The target was a DUF397 domain-containing protein from Nocardia. Its binding site combined strands, loops and short helices, with nonpolar side chains lying among acidic ones. The starting design, a 65-residue minibinder, met this surface with two helices.

Target sequence: MSNSPKINDSTWTKSTFSDHGNACVEVRIHNDTVLIRDSKFAGDPSLQPIIAVPVALWSDFLSTVSDDSSGAGRTELGIPRVEHDPATGTTTLIDAVETTLVYTAEEWRAFLDGVRHDQFALA

Starting binder: QSEKYFKQAKKARKEVLKLKRKAKYAGKKTIKKLYKKIRKTYMLSPSYLIKAIKAMKAEAAANHQ

Computed backbone of the complex, before any changes:
């Protein structure tokens, strides 16, 4: 029996493969969208970058993540770009209005493992 | 019908970019107010995209007749 987290509209979900509470991809539902943020953001919460994906396209985004490939995304449809930088090991999510979330290799691997274990599926 | 919703989503994105440019040169207090508006305006885009997707599905179903 899996105790995997599922995304929801009450709390931010993070991968169980993340060893620390404040350096990870966090996801929650808000109305008809899924919100993505970086838990390591420090500063005024009103300035925190947040990427919103239409709920109808969330599984398409997760498929992109599961394939773990860099790609142009479908930003006009609300699926952010995923850019892997081999020089730094970072992964960057970029939406149509240049909202940018940058993750370390360790943070992204934890998210990827969570996605592949269905931890970010819609409830 | 889906074209109009995609255009509305694009218009919302253009407005967000305009507000982000304003925020780039604003003082700290004004930046906070601008980002509250940015977040509200930003959320219009996925709302229109959901409508666009629903309209596309309806158009596809009609064409399958």
């Amino acid at each position: 029996m899996s105790n995997s987290p599922k995304i929801n509209d009450s709390t931010w979900t993070k991968s169980t493969f993340s060893d620390h509470g404040n350096a990870c991809v966090e996801v929650r539902i808000h109305n008809d969208t899924v919100l993505i943020r970086d838990s390591k953001f420090a500063g005024d919460p009103s300035l925190q970058p947040i990427i919103a994906v239409p709920v109808a396209l969330w599984s398409d985004f997760l498929s992109t993540v599961s394939d773990d490939s860099s790609g142009a995304g479908r930003t006009e449809l609300g699926i952010p770009r995923v850019e892997h930088d081999p020089a730094t090991g970072t992964t960057t999510l970029i939406d149509a209005v240049e909202t940018t979330l940058v993750y370390t290799a360790e943070e992204w691997r934890a998210f990827l493992d969570g996605v592949r274990h269905d931890q970010f599926a819609l409830a | 019908q889906s074209e109009k919703y995609f255009k509305q989503a694009k218009k919302a994105r253009k407005e967000v970019l305009k507000l982000k440019r304003k925020a780039k040169y604003a003082g700290k207090k004004t930046i906070k107010k601008l980002y509250k508006k940015i977040r509200k305006t930003y959320m219009l885009s996925p709302s229109y995209l959901i409508k666009a997707i629903k309209a596309m599905k309806a158009e596809a179903a009609a064409n399958h007749q």

All structures and outcomes here were computed, and none was tested by experiment. Each design carried one or more replacements in the binder and was compared with the incumbent, the best design up to that point.

The short version for K20E+Y42Q+I53V: likely much worse binding. The binder's Lys20 had hydrogen-bonded to the target's Thr99 and Val97 backbone, while its Ile53 rested on Leu57. Binder Tyr42 had packed against target Ile51, Ala52 and Val97, with hydrogen bonds to Asp95 and the Ala52 backbone. Reversing a charge, removing a ring and shortening a nonpolar side chain together left no reliable model of the complex, and the blame could not be divided.

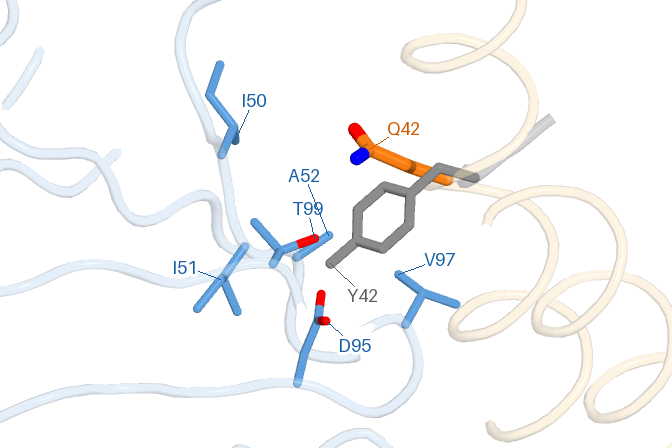
Y42Q laid onto the incumbent's pose near target Ile51, Ala52, Asp95 and Val97, with the old side chain gray, the new one orange and target residues blue. The close-ups each come from a single predicted structure, whose polar contacts are dashed; some don't hold up in repeat predictions, and the text doesn't count them.

R13H, in the binder's first helix, was predicted to leave binding about as it was. Arg13 had lain against the target's Val97, and histidine touched both Val97 and Ala96. The arginine had formed no salt bridge, which may explain why a shorter, mostly neutral side chain served equally well.

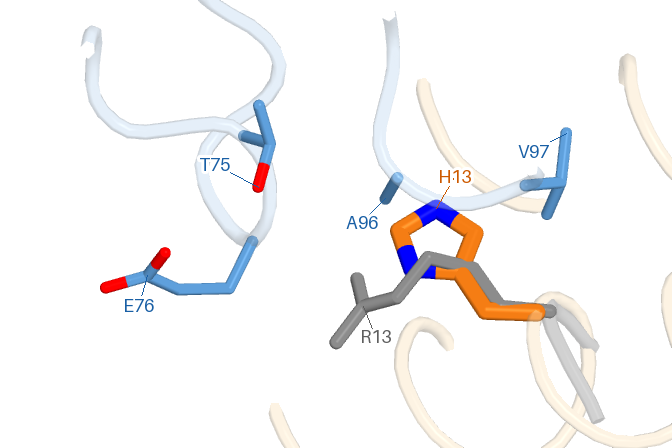
R13H beside target Ala96 and Val97.

K20R+K32L+M43L was likely a wash. The binder's Arg20 kept the lysine's hydrogen bonds to target Val97 and Thr99. Binder Leu32 gave up a salt bridge to target Asp44 but packed on Asp44 and Leu47. Leucine at binder position 43 only grazed the target's His30, Leu35 and Ala52, where methionine had sat against Thr33, Leu35 and Ala52. These changes were either individually small or offset one another.

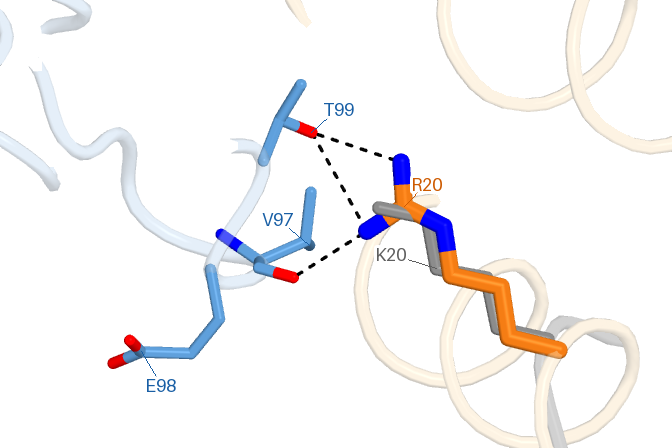
K20R beside target Val97, Glu98 and Thr99.

The predicted affinity class for R13S+V16P+I31L was severely compromised. The binder's Arg13 and Val16 had both packed on target Val97, whereas its Ile31, in the second helix, only brushed Leu47. No credible pose emerged. Serine offers little packing surface and proline can disrupt a helix, so either could have unsettled the grip on Val97.

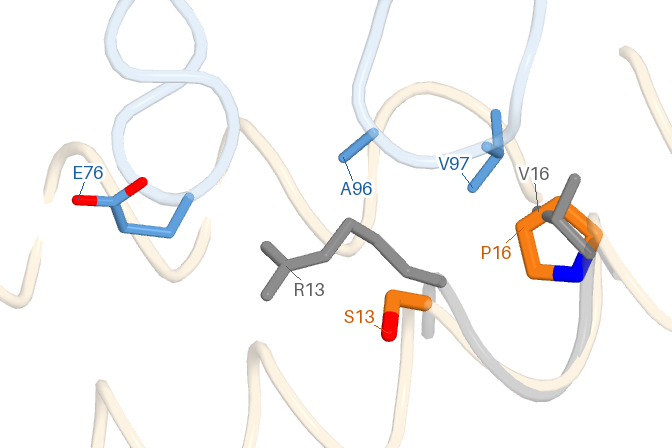
R13S+V16P laid onto the incumbent's pose near target Glu76, Ala96 and Val97.

The K32R+Y42V+L49F variant was expected to bind far more weakly than the incumbent. Arginine preserved the charge facing the target's Asp44, but valine could supply neither the reach nor the hydroxyl of binder Tyr42. Phenylalanine added bulk where binder Leu49 had fitted against target Pro54 and Leu77. With no dependable pose, both of the latter replacements remained suspects.

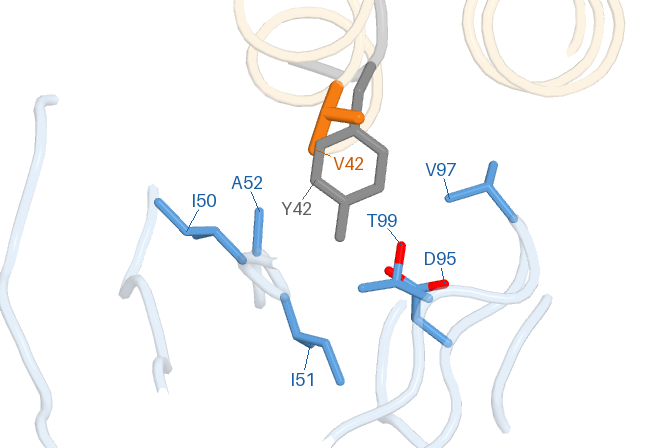
Y42V near target Ile51, Ala52, Asp95 and Val97.

In terms of predicted binding, L49N was neither a gain nor a loss. The binder's Asn49 lost leucine's contact with target Pro54, stayed against Leu77, and hydrogen-bonded to the backbone of Glu76 and Leu77. Binder Leu17 also picked up target Glu98. A polar side chain of similar size apparently made up for lost packing by finding backbone partners.

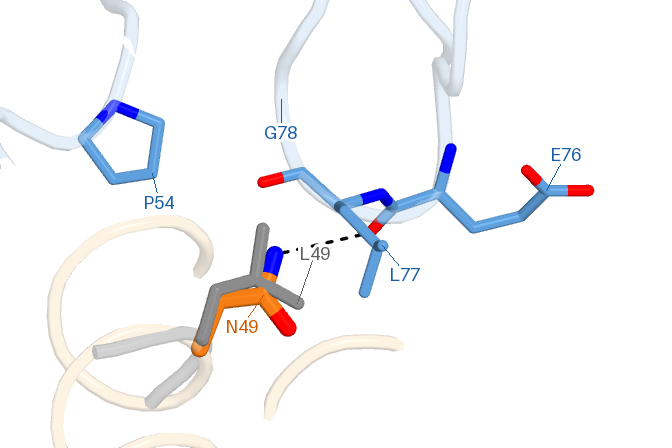
L49N beside target Pro54, Glu76 and Leu77.

For V16W+L17F+M43T, the short version was a likely steep drop in binding. The binder's Val16 and Leu17 had shared the target's Val97, and two aromatic rings may have crowded that spot. Threonine also shortened the side chain that had reached target Thr33, Leu35 and Ala52. The complex could not be modelled convincingly enough to separate these effects.

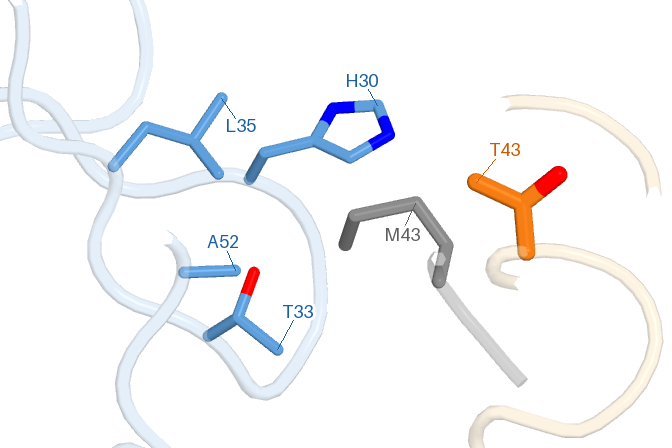
M43T laid onto the incumbent's pose near target His30, Thr33, Leu35 and Ala52.

V16M in the binder was computed to weaken binding greatly. Valine had packed directly on the target's Val97, and the methionine design had no trustworthy pose. Since both residues are nonpolar and this was the only replacement, shape seemed to matter: a longer side chain may not fit where the first helix approaches the target.

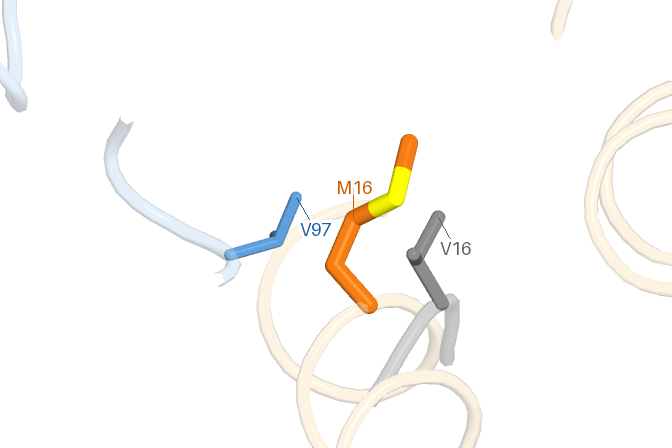
V16M laid onto the incumbent's pose beside target Val97.

Y42E was likely a major setback. The binder lost the ring that had lain against target Ile51, Ala52 and Val97, and no reliable pose remained. Glutamate would also bring a negative charge toward the target's Asp95, formerly a hydrogen-bond partner. This design showed that replacing Tyr42 could by itself undo the modelled interface.

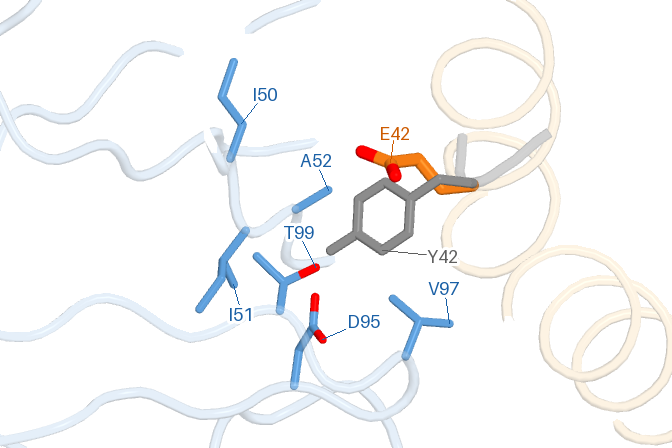
Y42E near target Ile51, Ala52, Asp95 and Val97.

The computed affinity class for V16L was compromised, plainly though less severely than for V16M. Again the binder could not be placed with confidence. Leucine is only one carbon larger than valine but branches farther from the backbone, which supported the inference that the space against target Val97 suited a compact side chain.

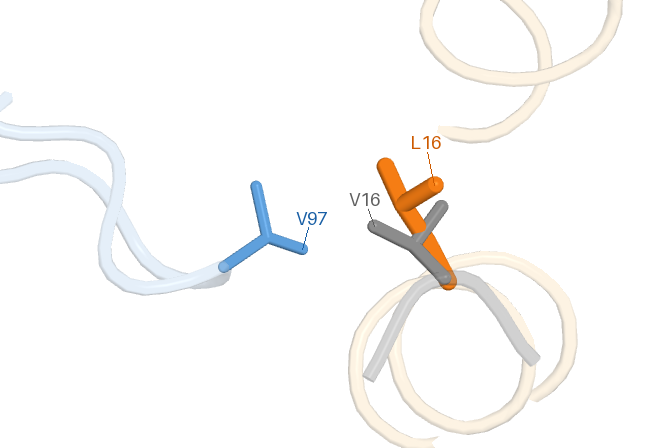
V16L beside target Val97.

The I31K+I50V+I53L variant was predicted to bind more strongly than the incumbent. All three replacements lay in the binder's second helix and kept their target partners: Lys31 skimmed Leu47, Val50 packed on Asp32 and Pro54, and Leu53 rested on Leu57. Binder Pro46 shifted from target Pro54 to Ala52. The helix may have settled more comfortably, but the contacts did not explain the gain or single out a replacement. This design became the incumbent, and all three were carried forward.

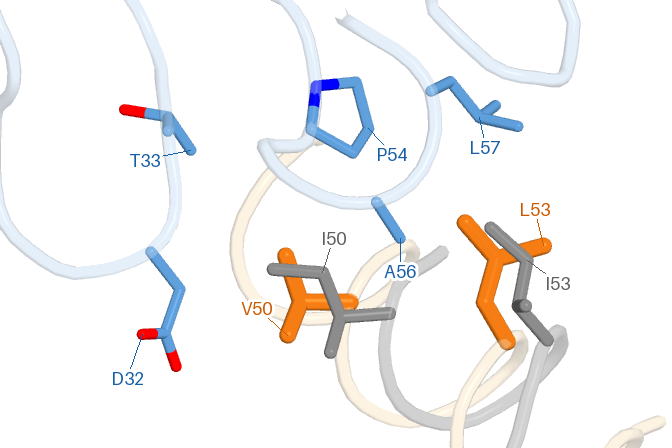
I50V+I53L near target Asp32, Thr33, Pro54, Ala56 and Leu57.

In terms of modelled binding, P46I was a large improvement over the incumbent. The binder's Ile46 packed on target Thr33 and Ala52, just as proline had, while binder Met43 lost touch with target Leu35. The benefit therefore did not come from new partners. Isoleucine may have filled the space better, and it restored a backbone NH that could have steadied the second helix. P46I was carried forward in the new incumbent.

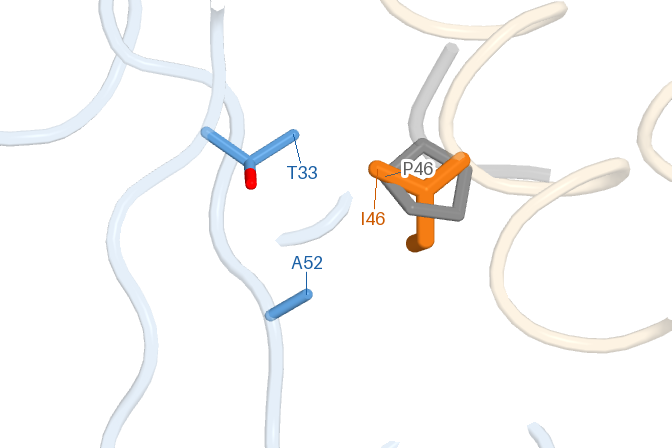
P46I against target Thr33 and Ala52.

The short version for L49Y: probably much poorer binding. The binder's Leu49 had packed on target Leu77. Tyrosine kept that contact, added Gly78, and hydrogen-bonded to the backbone of Glu76 and Leu77, but binder Phe6 lost its hold on Leu77. Asparagine had made the same hydrogen bonds without penalty in the starting design, so the ring's bulk was the more plausible problem. Extra contacts did not guarantee a better design.

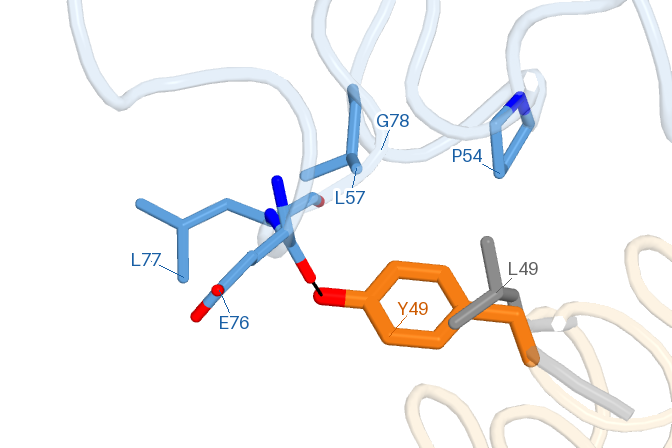
L49Y beside target Glu76, Leu77 and Gly78.

L17M+K32E+M43F was predicted to leave binding essentially unchanged. The binder's Met17 kept leucine's contacts with target Val97 and Glu98. Binder Phe43 touched target Leu35 in place of Ala52, and binder Val50 lost target Pro54. Most instructive was binder Glu32, which turned the salt bridge with target Asp44 into a pairing of like charges. As with K32L, this suggested that the bridge was dispensable, although the accompanying replacements could have masked a cost.

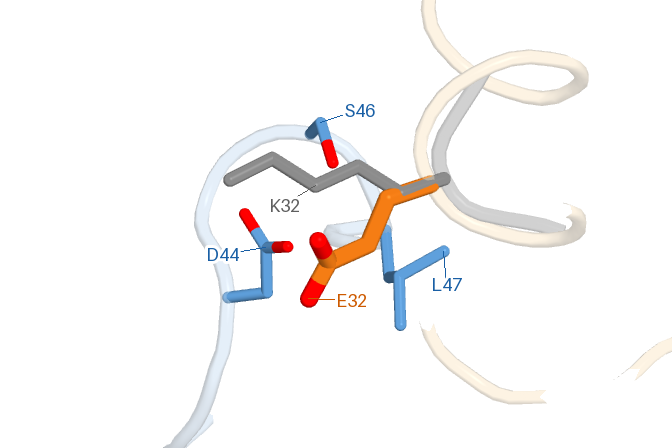
K32E near target Asp44, Ser46 and Leu47.

L53Y likely made no real difference. The binder's Leu53 had packed on target Pro54 and Leu57, whereas tyrosine lay on Ala56 and Leu57 and hydrogen-bonded to the Leu77 backbone. Meanwhile, binder Phe6 and Leu49 both lost their packing on Leu77. The new interactions seemed merely to substitute for old ones.

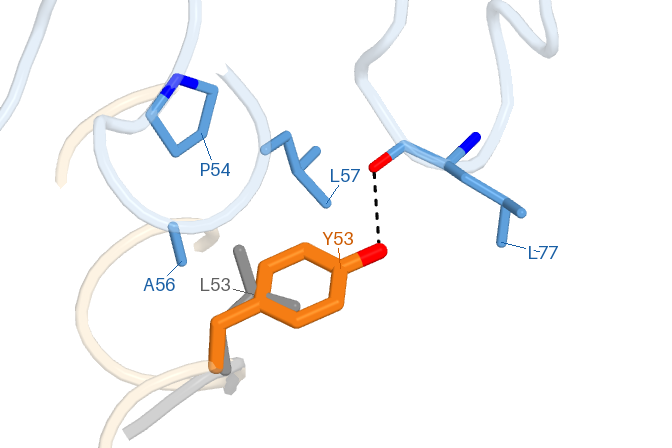
L53Y among target Pro54, Ala56, Leu57 and Leu77.

The expected affinity class for L53F was unaltered. Phenylalanine kept the target's Pro54 and Leu57 and reached Ala56 and Leu77 as well, while binder Leu49 lost contact with Leu77. Binder position 53 thus appeared to have room for a ring, with or without a hydroxyl, but to gain nothing overall from it.

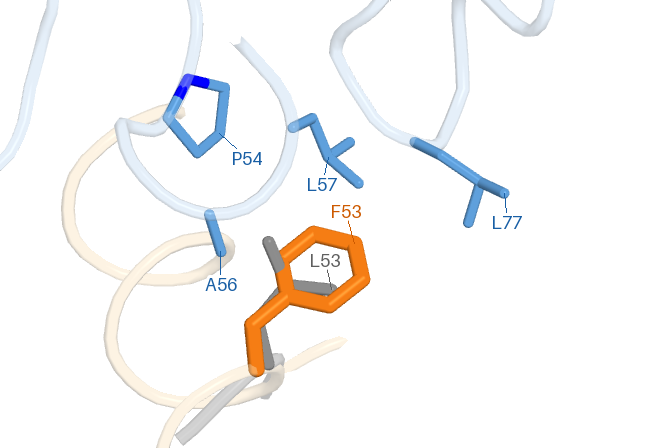
L53F among target Pro54, Ala56, Leu57 and Leu77.

The K32H+K36D+Y42L variant was expected to show much weaker binding than the incumbent. It removed the binder lysines that had paired with target Asp44 and leaned on target Ser46, and put an acid near that already acidic spot. Leucine at binder position 42 kept nonpolar character but could not donate tyrosine's hydrogen bond to target Asp95. No convincing pose was found. Losing Tyr42 was a plausible cause, though it was not isolated here.

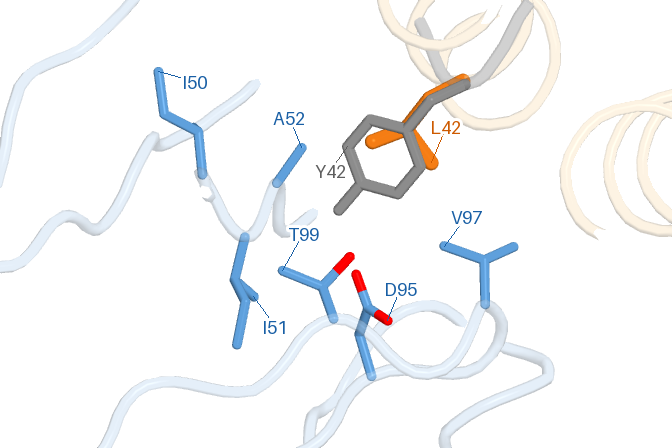
Y42L near target Ile51, Ala52, Asp95 and Val97.

In terms of predicted binding, V16I+Y42I+V50Y was a long step backward. The design enlarged binder Val16 against target Val97, removed the ring and hydroxyl of binder Tyr42, and put a large ring where binder Val50 had met target Asp32 and Pro54. It gave no dependable pose. Positions 16 and 42 had each proved sensitive alone, so the result said little about tyrosine at position 50.

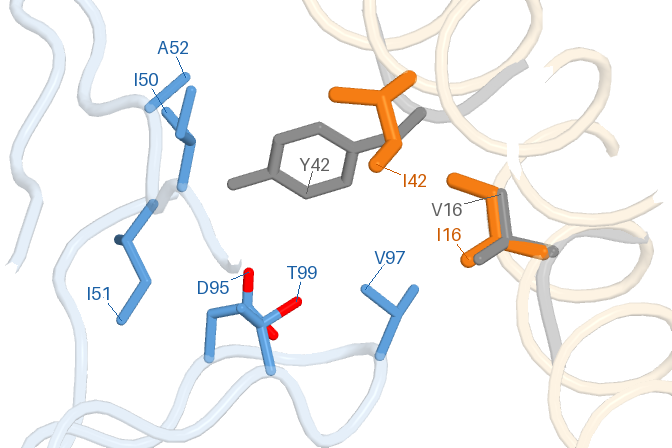
V16I+Y42I laid onto the incumbent's pose near target Ala52, Asp95 and Val97.

For R13Y+K20H+K31I, the short version was likely far worse binding. Tyrosine placed a large ring where binder Arg13 had lain on target Ala96 and Val97. Histidine may have been too short to keep binder Lys20's hydrogen bonds to target Val97 and Thr99. K31I restored the original residue at a position that scarcely touched target Leu47. Without a reliable pose, the cause stayed unresolved.

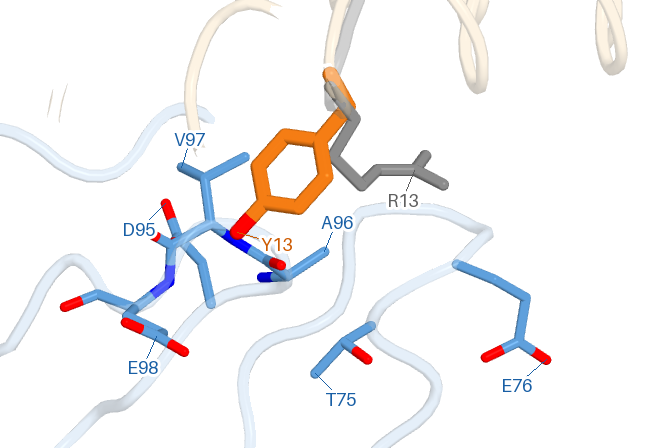
R13Y laid onto the incumbent's pose near target Glu76, Ala96 and Val97.

The best design overall carried I31K+P46I+I50V+I53L. It had a confidently modelled interface and was predicted to bind far better than the starting design.

Final binder: QSEKYFKQAKKARKEVLKLKRKAKYAGKKTKKKLYKKIRKTYMLSISYLVKALKAMKAEAAANHQ

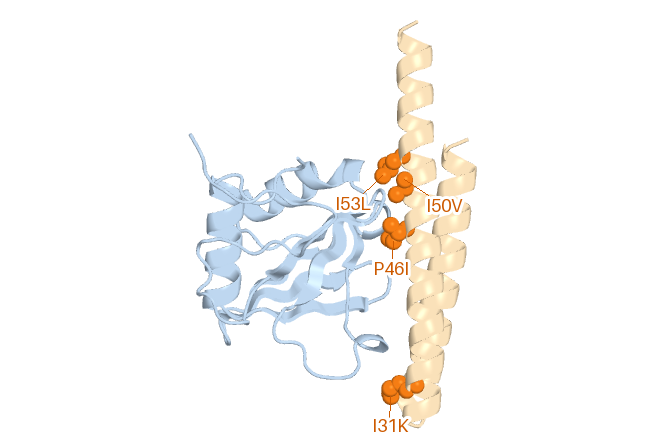
The whole final complex, with the target pale blue, the binder pale orange and the side chains that differ from the start shown as orange spheres.

For this target, the predictions favored keeping the binder's grip around Val97 while refining the second helix. That grip called for a compact valine at binder position 16 and a tyrosine at 42, which packed on target Ala52 and Val97 and hydrogen-bonded to Asp95 and the Ala52 backbone. Every design that changed either position fared worse. A long hydrogen-bond donor, lysine or arginine, suited binder position 20 opposite target Val97 and Thr99.

In the second helix, the clearest predicted gain came from isoleucine in place of proline at position 46, against target Thr33 and Ala52. Lys31, Val50 and Leu53 were favored as a set, the last two packing around target Pro54. Binder position 49 accepted leucine or asparagine beside target Leu77, and position 53 accepted leucine or an aromatic ring on target Leu57. Binder positions 13, 17, 32 and 43 allowed some variation, though the last three were changed only in combinations. The predictions argued against longer side chains at 16, tyrosine at 49 and giving up Tyr42, and against judging a replacement by its added contacts alone.